The target is a SpoVG family regulatory protein from the Terrabacteria group.

Target sequence: MQITNVRIILIKDDASVLKGIASVIFDDVFLVRDIRIIENEKGMFISMPSKKTAKGIIKNIAHPLNAETRKMMEIEIYKAYDLKKQDLANDNQEKTELN

Starting antibody Fv, numbered sequentially along each chain: VH: EVQLVESGGGLVQPGGSLRLSCAASGFNFRRFDMNWVRQAPGKGLEWVGEIKAKSDGGTTHYAESVKGRFTISRDDSKNSLYLQMNSLKTEDTAVYYCARLNVNKLVASDPQYPESPWGQGTTVTVSS VL: DIVMTQTPLSLSVTPGQPASISCKSSQSVIDIFGDEKLNWVLQKPGQSPQRLIYEASNRDSGVPDRFSGSGSGTDFTLKISRVEAEDVGVYYCMQTYSNPTFGQGTKLEIK

Modelled complex:
């Protein structure tokens, strides 16, 4: 099972621990959306999509079943996140030059 | 402020040629696909064609009604979009808009995102 | 080309009453990330078009919450919960999954 595409949407608010939202396509056939990229004092991690149950409990609706798969997801998502941040930095530089 | 401003419209005879320009400001023009859309008097909106961002290959695509007669180009250094119209017909009479139609998500809270600016339009009249 | 079919083509509404416009596409407009590439565009009298809704259900900035979009795949709906005088104009659905195409337009009038 391979990740064949990743989309990152950055969160602009520097005060937020939420840094981005990822969408991941596996084997060109299965999409998982709303994977949150979180960074706090202890580091960066991904949070799987979830919903609140009737009892108020937060449950993941999609998640890796083993550590190998979770690590593979982290590697691909962080790589895409870093590239997207670089795109934003280049984009801001170009806006300044056009003005 | 995101802005698109068309120019170059006018009166032209059938078989003639005309070149429209669209000046973009307030956004990183080179990153976006750009489109021409027209509206004949009293009619609905009709897509004319697009030019992709250079990063997506810079390719052009056209509505069948204008293919072979119209050419879209862009100059990213001038933040400008162009429409060269040749072999004009009376049915090409319309207001021509330049527009950014596609949603490109880069940053969720960016005001440019998800903006879809349209210009004010420029009028092309093809009649004898 | 994907054909977009709107109904009704004309709509006359008493102020404060709801309005609903249907748009059907000849094929699915869902992209590989699951986004519905369906937009609603309003052209007010004498003005350039402006987008109201993108990706079927998301309101553009500044669009009042009385406007809502719904649907998926090939069947889409724009609803106005309480029509106001400023809502008059022509409403178009438009897909951007492929070469963009527009519906025929729905003219909204106040009676």
């Amino acid at each position: 099972m391979q990740i064949t595409n990743v989309r990152i949407i950055l969160i602009k608010d520097d005060a937020s621990v939420l840094k981005g939202i990822a969408s991941v396509i596996f084997d060109d056939v299965f999409l998982v959306r709303d994977i949150r990229i979180i960074e706090n004092e202890k580091g960066m991690f991904i949070s799987m999509p979830s919903k609140k149950t009737a009892k108020g409990i937060i449950k993941n609706i999609a998640h890796p079943l083993n550590a190998e798969t979770r690590k593979m997801m982290e590697i691909e998502i962080y790589k895409a996140y870093d590239l997207k941040k670089q795109d934003l930095a280049n984009d801001n530089q170009e806006k300044t030059e056009l003005n | 402020e995101v802005q698109l401003v068309e120019s170059g419209g006018g009166l032209v005879q059938p078989g003639g040629s005309l070149r429209l320009s669209c000046a973009a400001s307030g956004f990183n023009f080179r990153r976006f696909d750009m489109n021409w859309v027209r509206q004949a008097p009293g009619k609905g909106l009709e897509w004319v064609g697009e030019i992709k961002a250079k990063s997506d290959g810079g390719t052009t695509h056209y509505a069948e009604s204008v293919k072979g007669r119209f050419t879209i180009s862009r100059d990213d250094s001038k933040n400008s979009l162009y429409l060269q119209m040749n072999s004009l017909k009376t049915e090409d009479t319309a207001v021509y808009y330049c527009a950014r139609l596609n949603v490109n998500k880069l940053v969720a809270s960016d005001p440019q995102y998800p903006e879809s600016p349209w210009g004010q339009g420029t009028t092309v009249t093809v009649s004898s | 080309d994907i054909v977009m079919t709107q109904t009704p083509l004309s709509l006359s509404v008493t102020p404060g009453q709801p309005a609903s416009i249907s748009c059907k596409s000849s094929q699915s407009v869902i992209d590989i990330f699951g986004d519905e590439k369906l937009n609603w565009v309003l052209q007010k009298p004498g003005q350039s078009p402006q987008r109201l809704i993108y990706e079927a259900s998301n309101r553009d900035s500044g669009v009042p919450d009385r406007f809502s979009g719904s649907g998926s795949g090939t069947d889409f709906t724009l609803k106005i919960s309480r029509v106001e005088a400023e809502d008059v104009g022509v409403y178009y659905c438009m897909q951007t999954y492929s070469n963009p195409t527009f519906g025929q337009g729905t003219k909204l009038e106040i009676k």

All structures and changes in binding described here were predicted by computation, and none was measured.

## Step 1: heavy-chain S55K

Heavy-chain S55, in CDR-H2, had no stable contact with the target. Replacing it with lysine left the prediction essentially level with the parent (the best design so far), which was kept. The lysine found no partner either, so this position probably lay outside the interface.

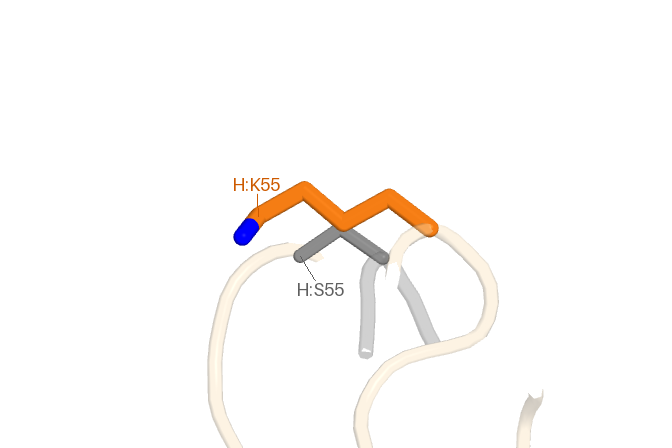
Heavy-chain S55K, with the old side chain gray and the new one orange; target residues, blue in close-ups, are too distant to appear here. Only one of the repeated predictions is pictured each time, with dashes for its possible hydrogen bonds; the text goes by what most predictions agree on, which may be fewer bonds.

## Step 2: light-chain F33L

Light-chain F33, in CDR-L1, rested against target strand residues N5, V6, R7, S23 and I25. With leucine there, the design came out far behind in the prediction. No reliable bound arrangement emerged, but a plausible reason is that a smaller, branched side chain could not cover the surface that the flat ring had covered.

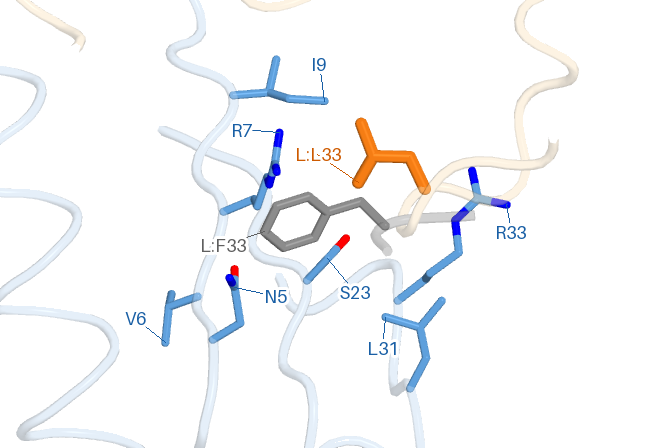
Light-chain F33L, with target N5, V6, R7, I9, S23, L31 and R33.

## Step 3: heavy-chain A108E and light-chain I32K

Heavy-chain A108, in CDR-H3, shared a backbone hydrogen bond with target L10, while light-chain I32, in CDR-L1, leaned on target I25. Changing them to glutamate and lysine gave a poorer predicted binder. The complex could not be modelled with confidence. Both edits put charge near hydrophobic target residues, and either could have been responsible.

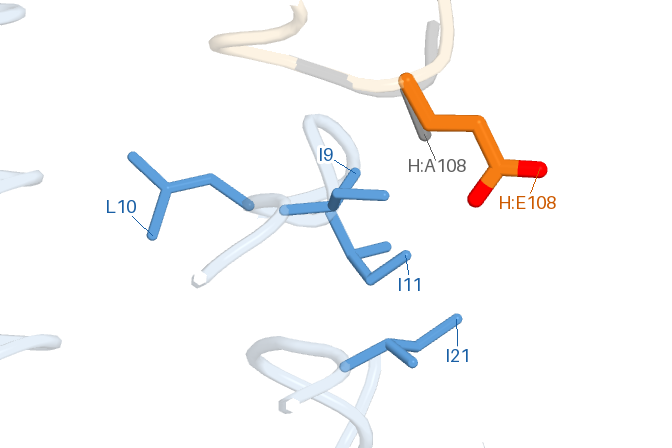
Heavy-chain A108E, with target I9, L10, I11 and I21.

## Step 4: light-chain F33Q

Glutamine replaced the light-chain ring that covered target N5, V6, R7, S23 and I25. The calculation strongly disfavored this edit. The antibody's placement was uncertain, but a flexible polar amide was presumably a poor substitute for a broad aromatic face.

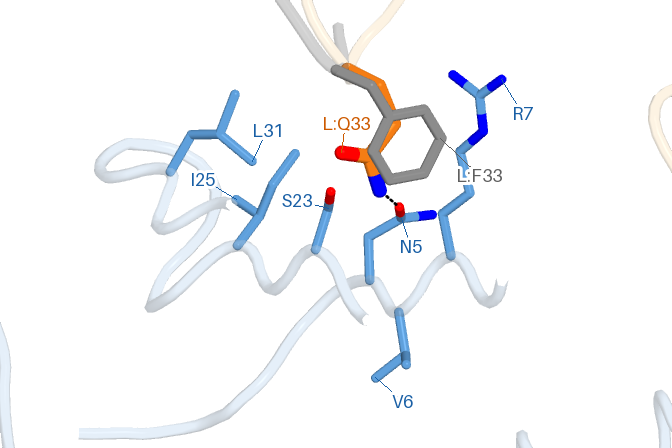
Light-chain F33Q, with target N5, V6, R7, S23, I25 and L31.

## Step 5: heavy-chain R31H and light-chain G34Y

Heavy-chain R31, in CDR-H1, lay against target D91 and formed a salt bridge with it. Light-chain G34, in CDR-L1, only grazed target L31 and R33. The predicted effect of the two edits was negative, and the new contacts could not be assigned. Histidine, shorter and mostly neutral, may have lost the salt bridge, or tyrosine may have crowded a site suited to glycine.

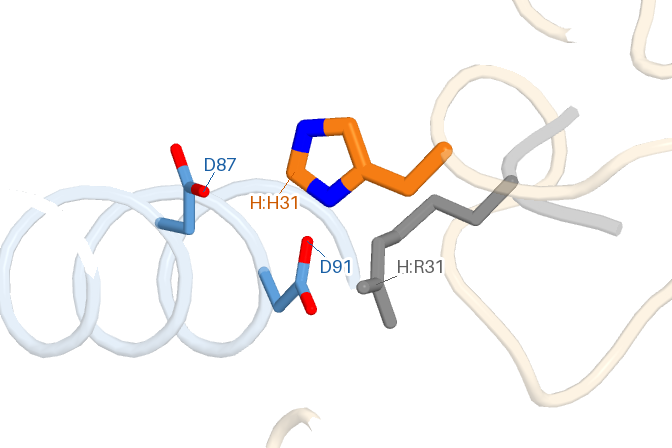
Heavy-chain R31H, with target D87 and D91.

## Step 6: heavy-chain Q112E and light-chain I32Y

Heavy-chain Q112, in CDR-H3, made marginal contact with target K95, and light-chain I32 sat against target I25. The double variant came out behind the parent in the prediction. It gave no dependable structure, so it is unclear whether the added charge, the bulkier ring or both were at fault.

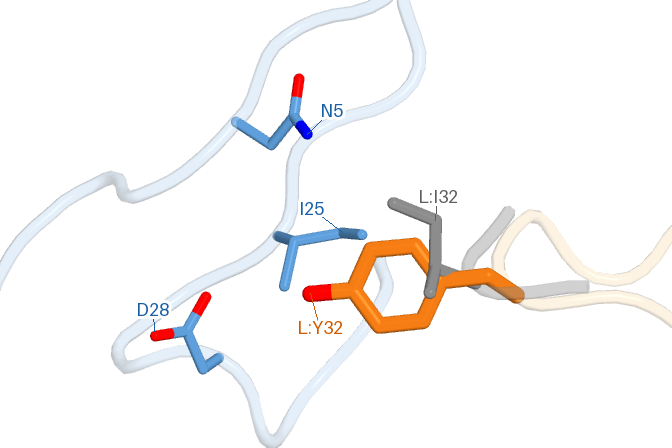
Light-chain I32Y, with target N5, I25 and D28.

## Step 7: heavy-chain L106E

Heavy-chain L106, in CDR-H3, made a backbone hydrogen bond with target L10 and laid its side chain against K84 on the target helix. With glutamate in its place, the modelled interface improved greatly, and this variant became the parent.

The glutamate kept the backbone bond and formed a salt bridge with target K84, though it also sat near the negative D87. Heavy-chain R31 gained a salt bridge with target D87 and contact with L88, while approaching the positive K84. The likely benefit was a network of alternating charges in which attraction outweighed repulsion.

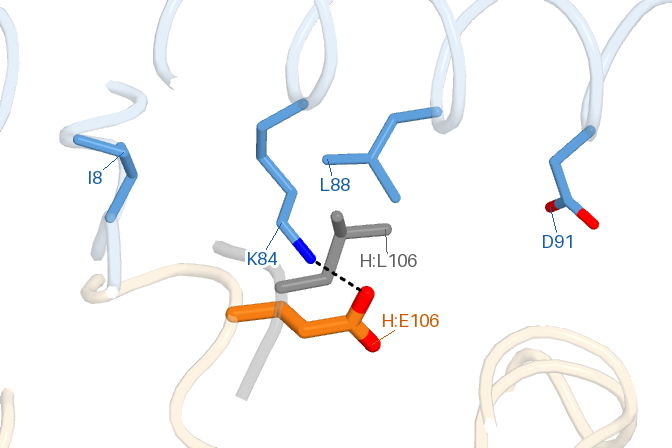
Heavy-chain L106E, with target I8, K84, L88 and D91.

## Step 8: heavy-chain E106Q

Heavy-chain E106, paired with target K84 and close to D87, was exchanged for its neutral amide. The result was a much poorer predicted binder. The backbone bond to target L10 survived but the salt bridge did not, and heavy-chain R31 lost contact with target L88 while gaining a bridge to D91. Since glutamine has nearly the shape of glutamate, the charge was probably what mattered.

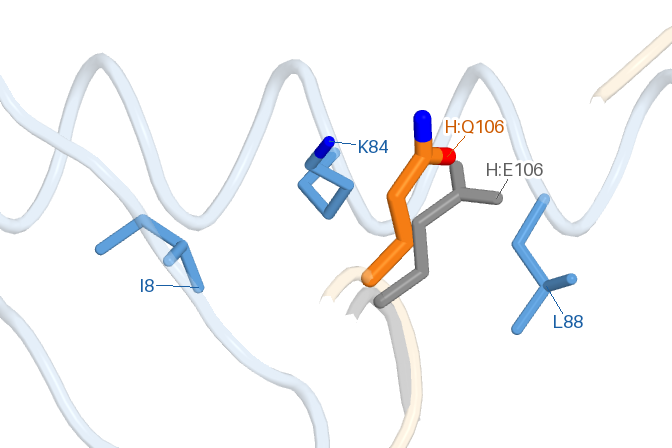
Heavy-chain E106Q, with target I8, K84 and L88.

## Step 9: heavy-chain R31W and E106L

In the parent, heavy-chain R31 bridged to target D87 and touched L88 and D91, while heavy-chain E106 paired with target K84. With tryptophan and leucine substituted, the modelled interface deteriorated sharply.

The tryptophan only brushed target D87, the leucine rested on K84 again, and light-chain F33 and G34 lost backbone hydrogen bonds to target R33. Removing both salt bridges probably drove the loss, although the tryptophan's share was not isolated.

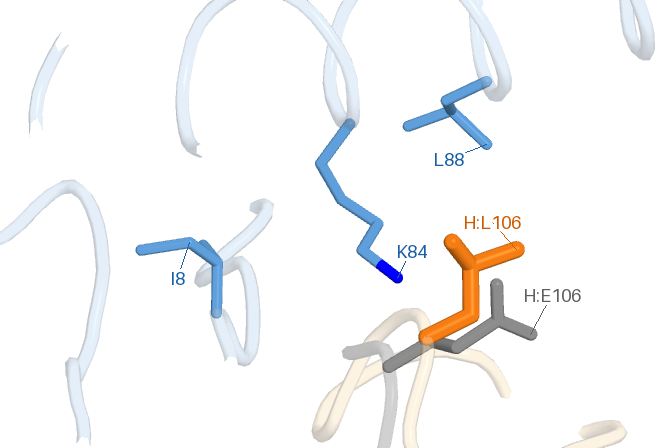
Heavy-chain E106L, with target I8, K84 and L88.

## Step 10: heavy-chain P114R

Heavy-chain P114, in CDR-H3, made no persistent contact with the target. The arginine variant came out ahead in the prediction and became the parent, carrying L106E with it.

The arginine had no lasting target contact either. Elsewhere, target D91 gained a salt bridge from heavy-chain R31 and lost a hydrogen bond from heavy-chain N28. An indirect effect on loop shape is possible, but the contacts do not clearly explain the gain.

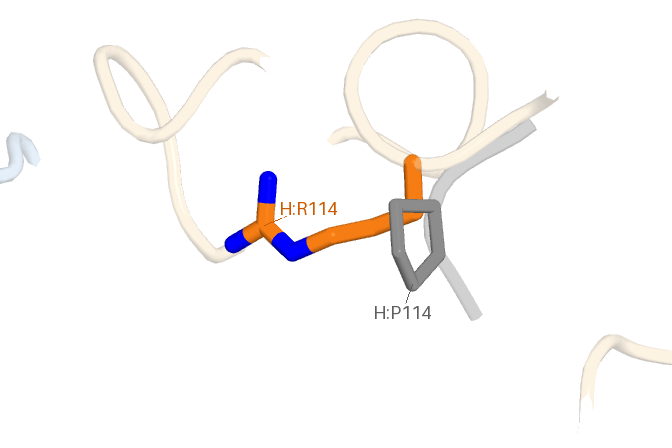
Heavy-chain P114R, with no target residue near enough to be drawn.

## Step 11: heavy-chain R31Y

Heavy-chain R31 now formed salt bridges with both target D87 and D91 and also touched L88. Substituting tyrosine had a large negative predicted effect. The ring retained only the L88 contact, and the antibody shifted on the target. Packing apparently could not replace a positive charge beside the two aspartates.

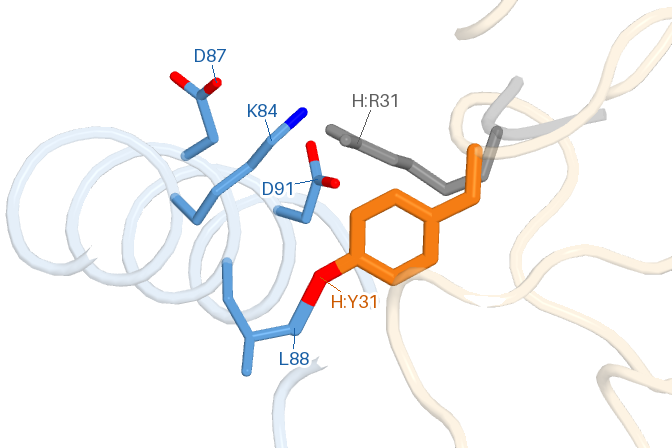
Heavy-chain R31Y, with target K84, D87, L88 and D91.

## Step 12: heavy-chain K105W and light-chain F33E

Heavy-chain K105, in CDR-H3, lay on target I9 near the like-charged R7, and light-chain F33 covered target N5, R7, S23 and I25. Together, the edits were heavily disfavored by the calculation, and no trustworthy binding geometry resulted. Given the earlier leucine and glutamine variants, loss of the light-chain ring is the likelier cause, though this step alone cannot show it.

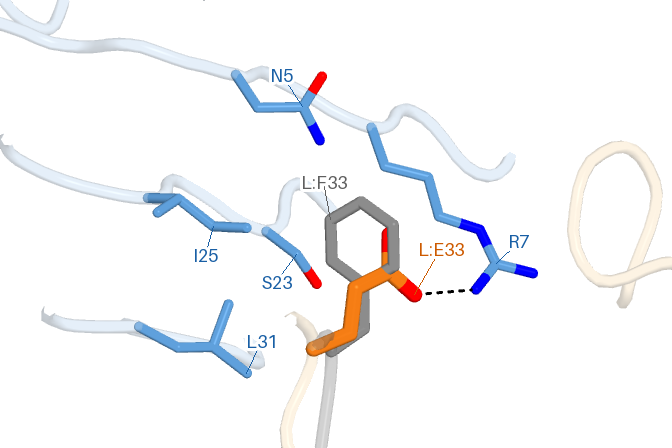
Light-chain F33E, with target N5, R7, S23, I25 and L31.

## Step 13: light-chain F33H

Histidine took the place of the light-chain phenylalanine lying across target N5, R7, S23 and I25. This made a poorer predicted binder than the parent. The new ring packed only against target R7, with a backbone hydrogen bond to target R33 alongside. A smaller, more polar ring seemingly covered too little of the patch.

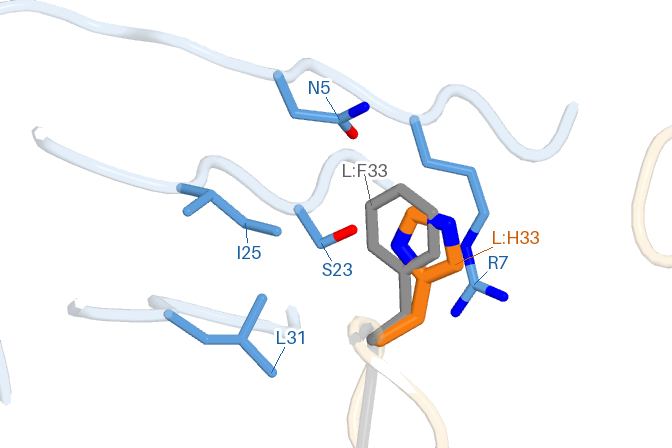
Light-chain F33H, with target N5, R7, S23, I25 and L31.

## Step 14: heavy-chain R31M

Heavy-chain R31, the partner of target D87 and D91, became methionine, which is long and flexible but uncharged. The design fell well behind in the prediction. Methionine still touched target D91, and heavy-chain E106 and V107 gained packing on target K84 and L88 respectively, but both of the arginine's salt bridges were gone. As with tyrosine, the missing charge is the likely explanation.

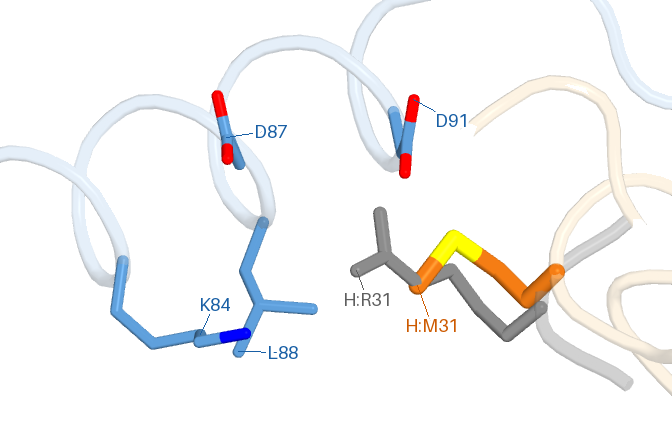
Heavy-chain R31M, with target K84, D87, L88 and D91.

## Step 15: heavy-chain N28E and K105R

Heavy-chain N28, in CDR-H1, just reached target D91, while heavy-chain K105 contacted target I9 close to R7. With both edits, the modelled interface deteriorated. The glutamate sat near the negative target D91, and the arginine, still on I9, was near both target R7 and R33. Repulsion at either site could account for the result.

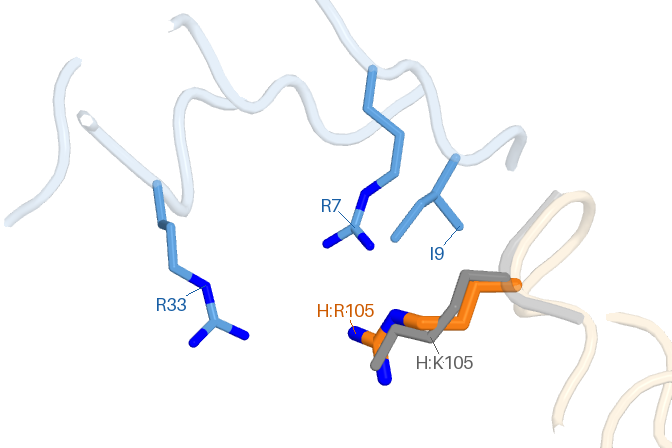
Heavy-chain K105R, with target R7, I9 and R33.

## Step 16: heavy-chain R31W and A108W

Tryptophan replaced both heavy-chain R31, which bridged target D87 and D91, and heavy-chain A108, whose backbone bonded to target L10. The predicted effect was strongly negative. The antibody could not be placed reliably. Losing the arginine had been costly before, and added bulk beside the backbone pairing may have compounded it.

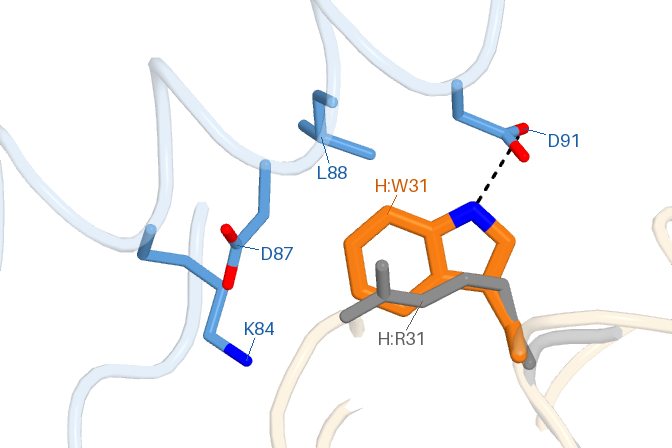
Heavy-chain R31W, with target K84, D87, L88 and D91.

## Step 17: heavy-chain S109G and light-chain F33W

Heavy-chain S109, in CDR-H3, hydrogen-bonded to the backbone of target K12, and light-chain F33 lay over target N5, R7, S23 and I25. The calculation favored the glycine and tryptophan pair, and both edits passed into the parent.

The tryptophan covered the same residues plus target V6 and L31, with a backbone hydrogen bond to target R33. The glycine hardly touched target K12, but that lysine gained a backbone bond with heavy-chain A108, along with packing and a salt bridge from heavy-chain D110. A broader ring and a more pliable loop may both have helped, and their effects were not separated.

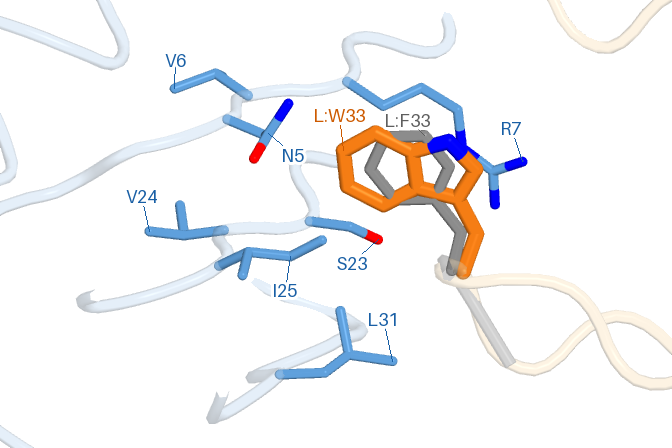
Light-chain F33W, with target N5, V6, R7, S23, V24, I25 and L31.

## Step 18: heavy-chain K105W

Heavy-chain K105 rested on target I9 and R7, despite sharing the arginine's charge. Changing it alone to tryptophan made no appreciable difference to the prediction, so the parent stayed. The ring touched the same residues without the repulsion, which suggests that this position needed packing more than charge. It also points to light-chain F33E as the main problem in step 12.

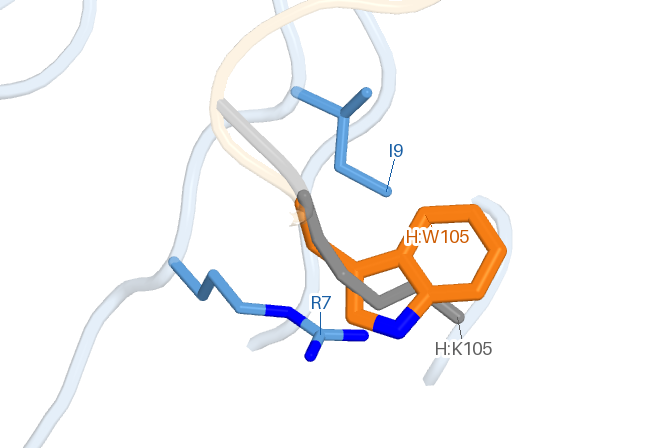
Heavy-chain K105W, with target R7 and I9.

## The best design and what the target wants

The best design came from step 17 and was a far better predicted binder than the start, with a confidently modelled interface. It carried heavy-chain L106E, S109G and P114R, and light-chain F33W.

Final sequence: VH: EVQLVESGGGLVQPGGSLRLSCAASGFNFRRFDMNWVRQAPGKGLEWVGEIKAKSDGGTTHYAESVKGRFTISRDDSKNSLYLQMNSLKTEDTAVYYCARLNVNKEVAGDPQYRESPWGQGTTVTVSS VL: DIVMTQTPLSLSVTPGQPASISCKSSQSVIDIWGDEKLNWVLQKPGQSPQRLIYEASNRDSGVPDRFSGSGSGTDFTLKISRVEAEDVGVYYCMQTYSNPTFGQGTKLEIK

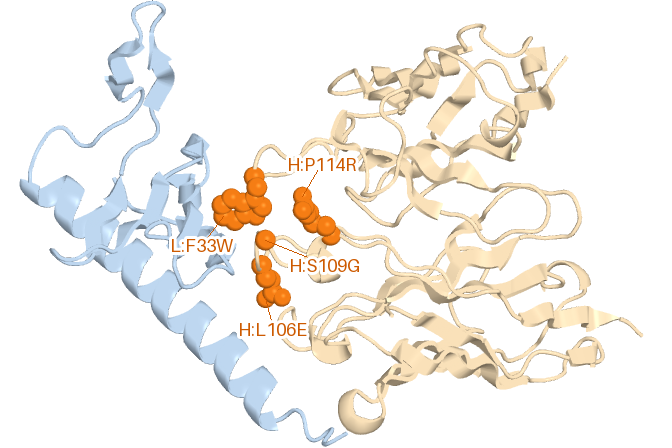
The whole final complex, with the target pale blue, the binder pale orange and the side chains that differ from the start as orange spheres.

On the target's strands, the predictions favored a large aromatic at light-chain position 33, spread over the patch around target N5, R7, S23 and I25. Phenylalanine served and tryptophan was in the best design, whereas histidine did worse and leucine and glutamine much worse. Beside it, light-chain I32 packed against target I25, and light-chain D35, never varied, paired with target R7 and R33.

On the helix, the predictions favored complementary charges: glutamate at heavy-chain 106 for target K84, and arginine at heavy-chain 31 for target D87 and D91. Heavy-chain R30, also never varied, bridged to target D91 and E94. In CDR-H3, heavy-chain 106 and 108 held the target backbone at L10 and K12, supported by heavy-chain D110. Arginine at heavy-chain 114 was preferred to proline for unclear reasons.

The calculations argued most clearly against shrinking the light-chain ring or neutralizing heavy-chain 31 or 106. More tentatively, because those edits came in pairs, they disfavored charge or bulk at heavy-chain 108 and light-chain 32, and like charges brought toward target D91, R7 or R33.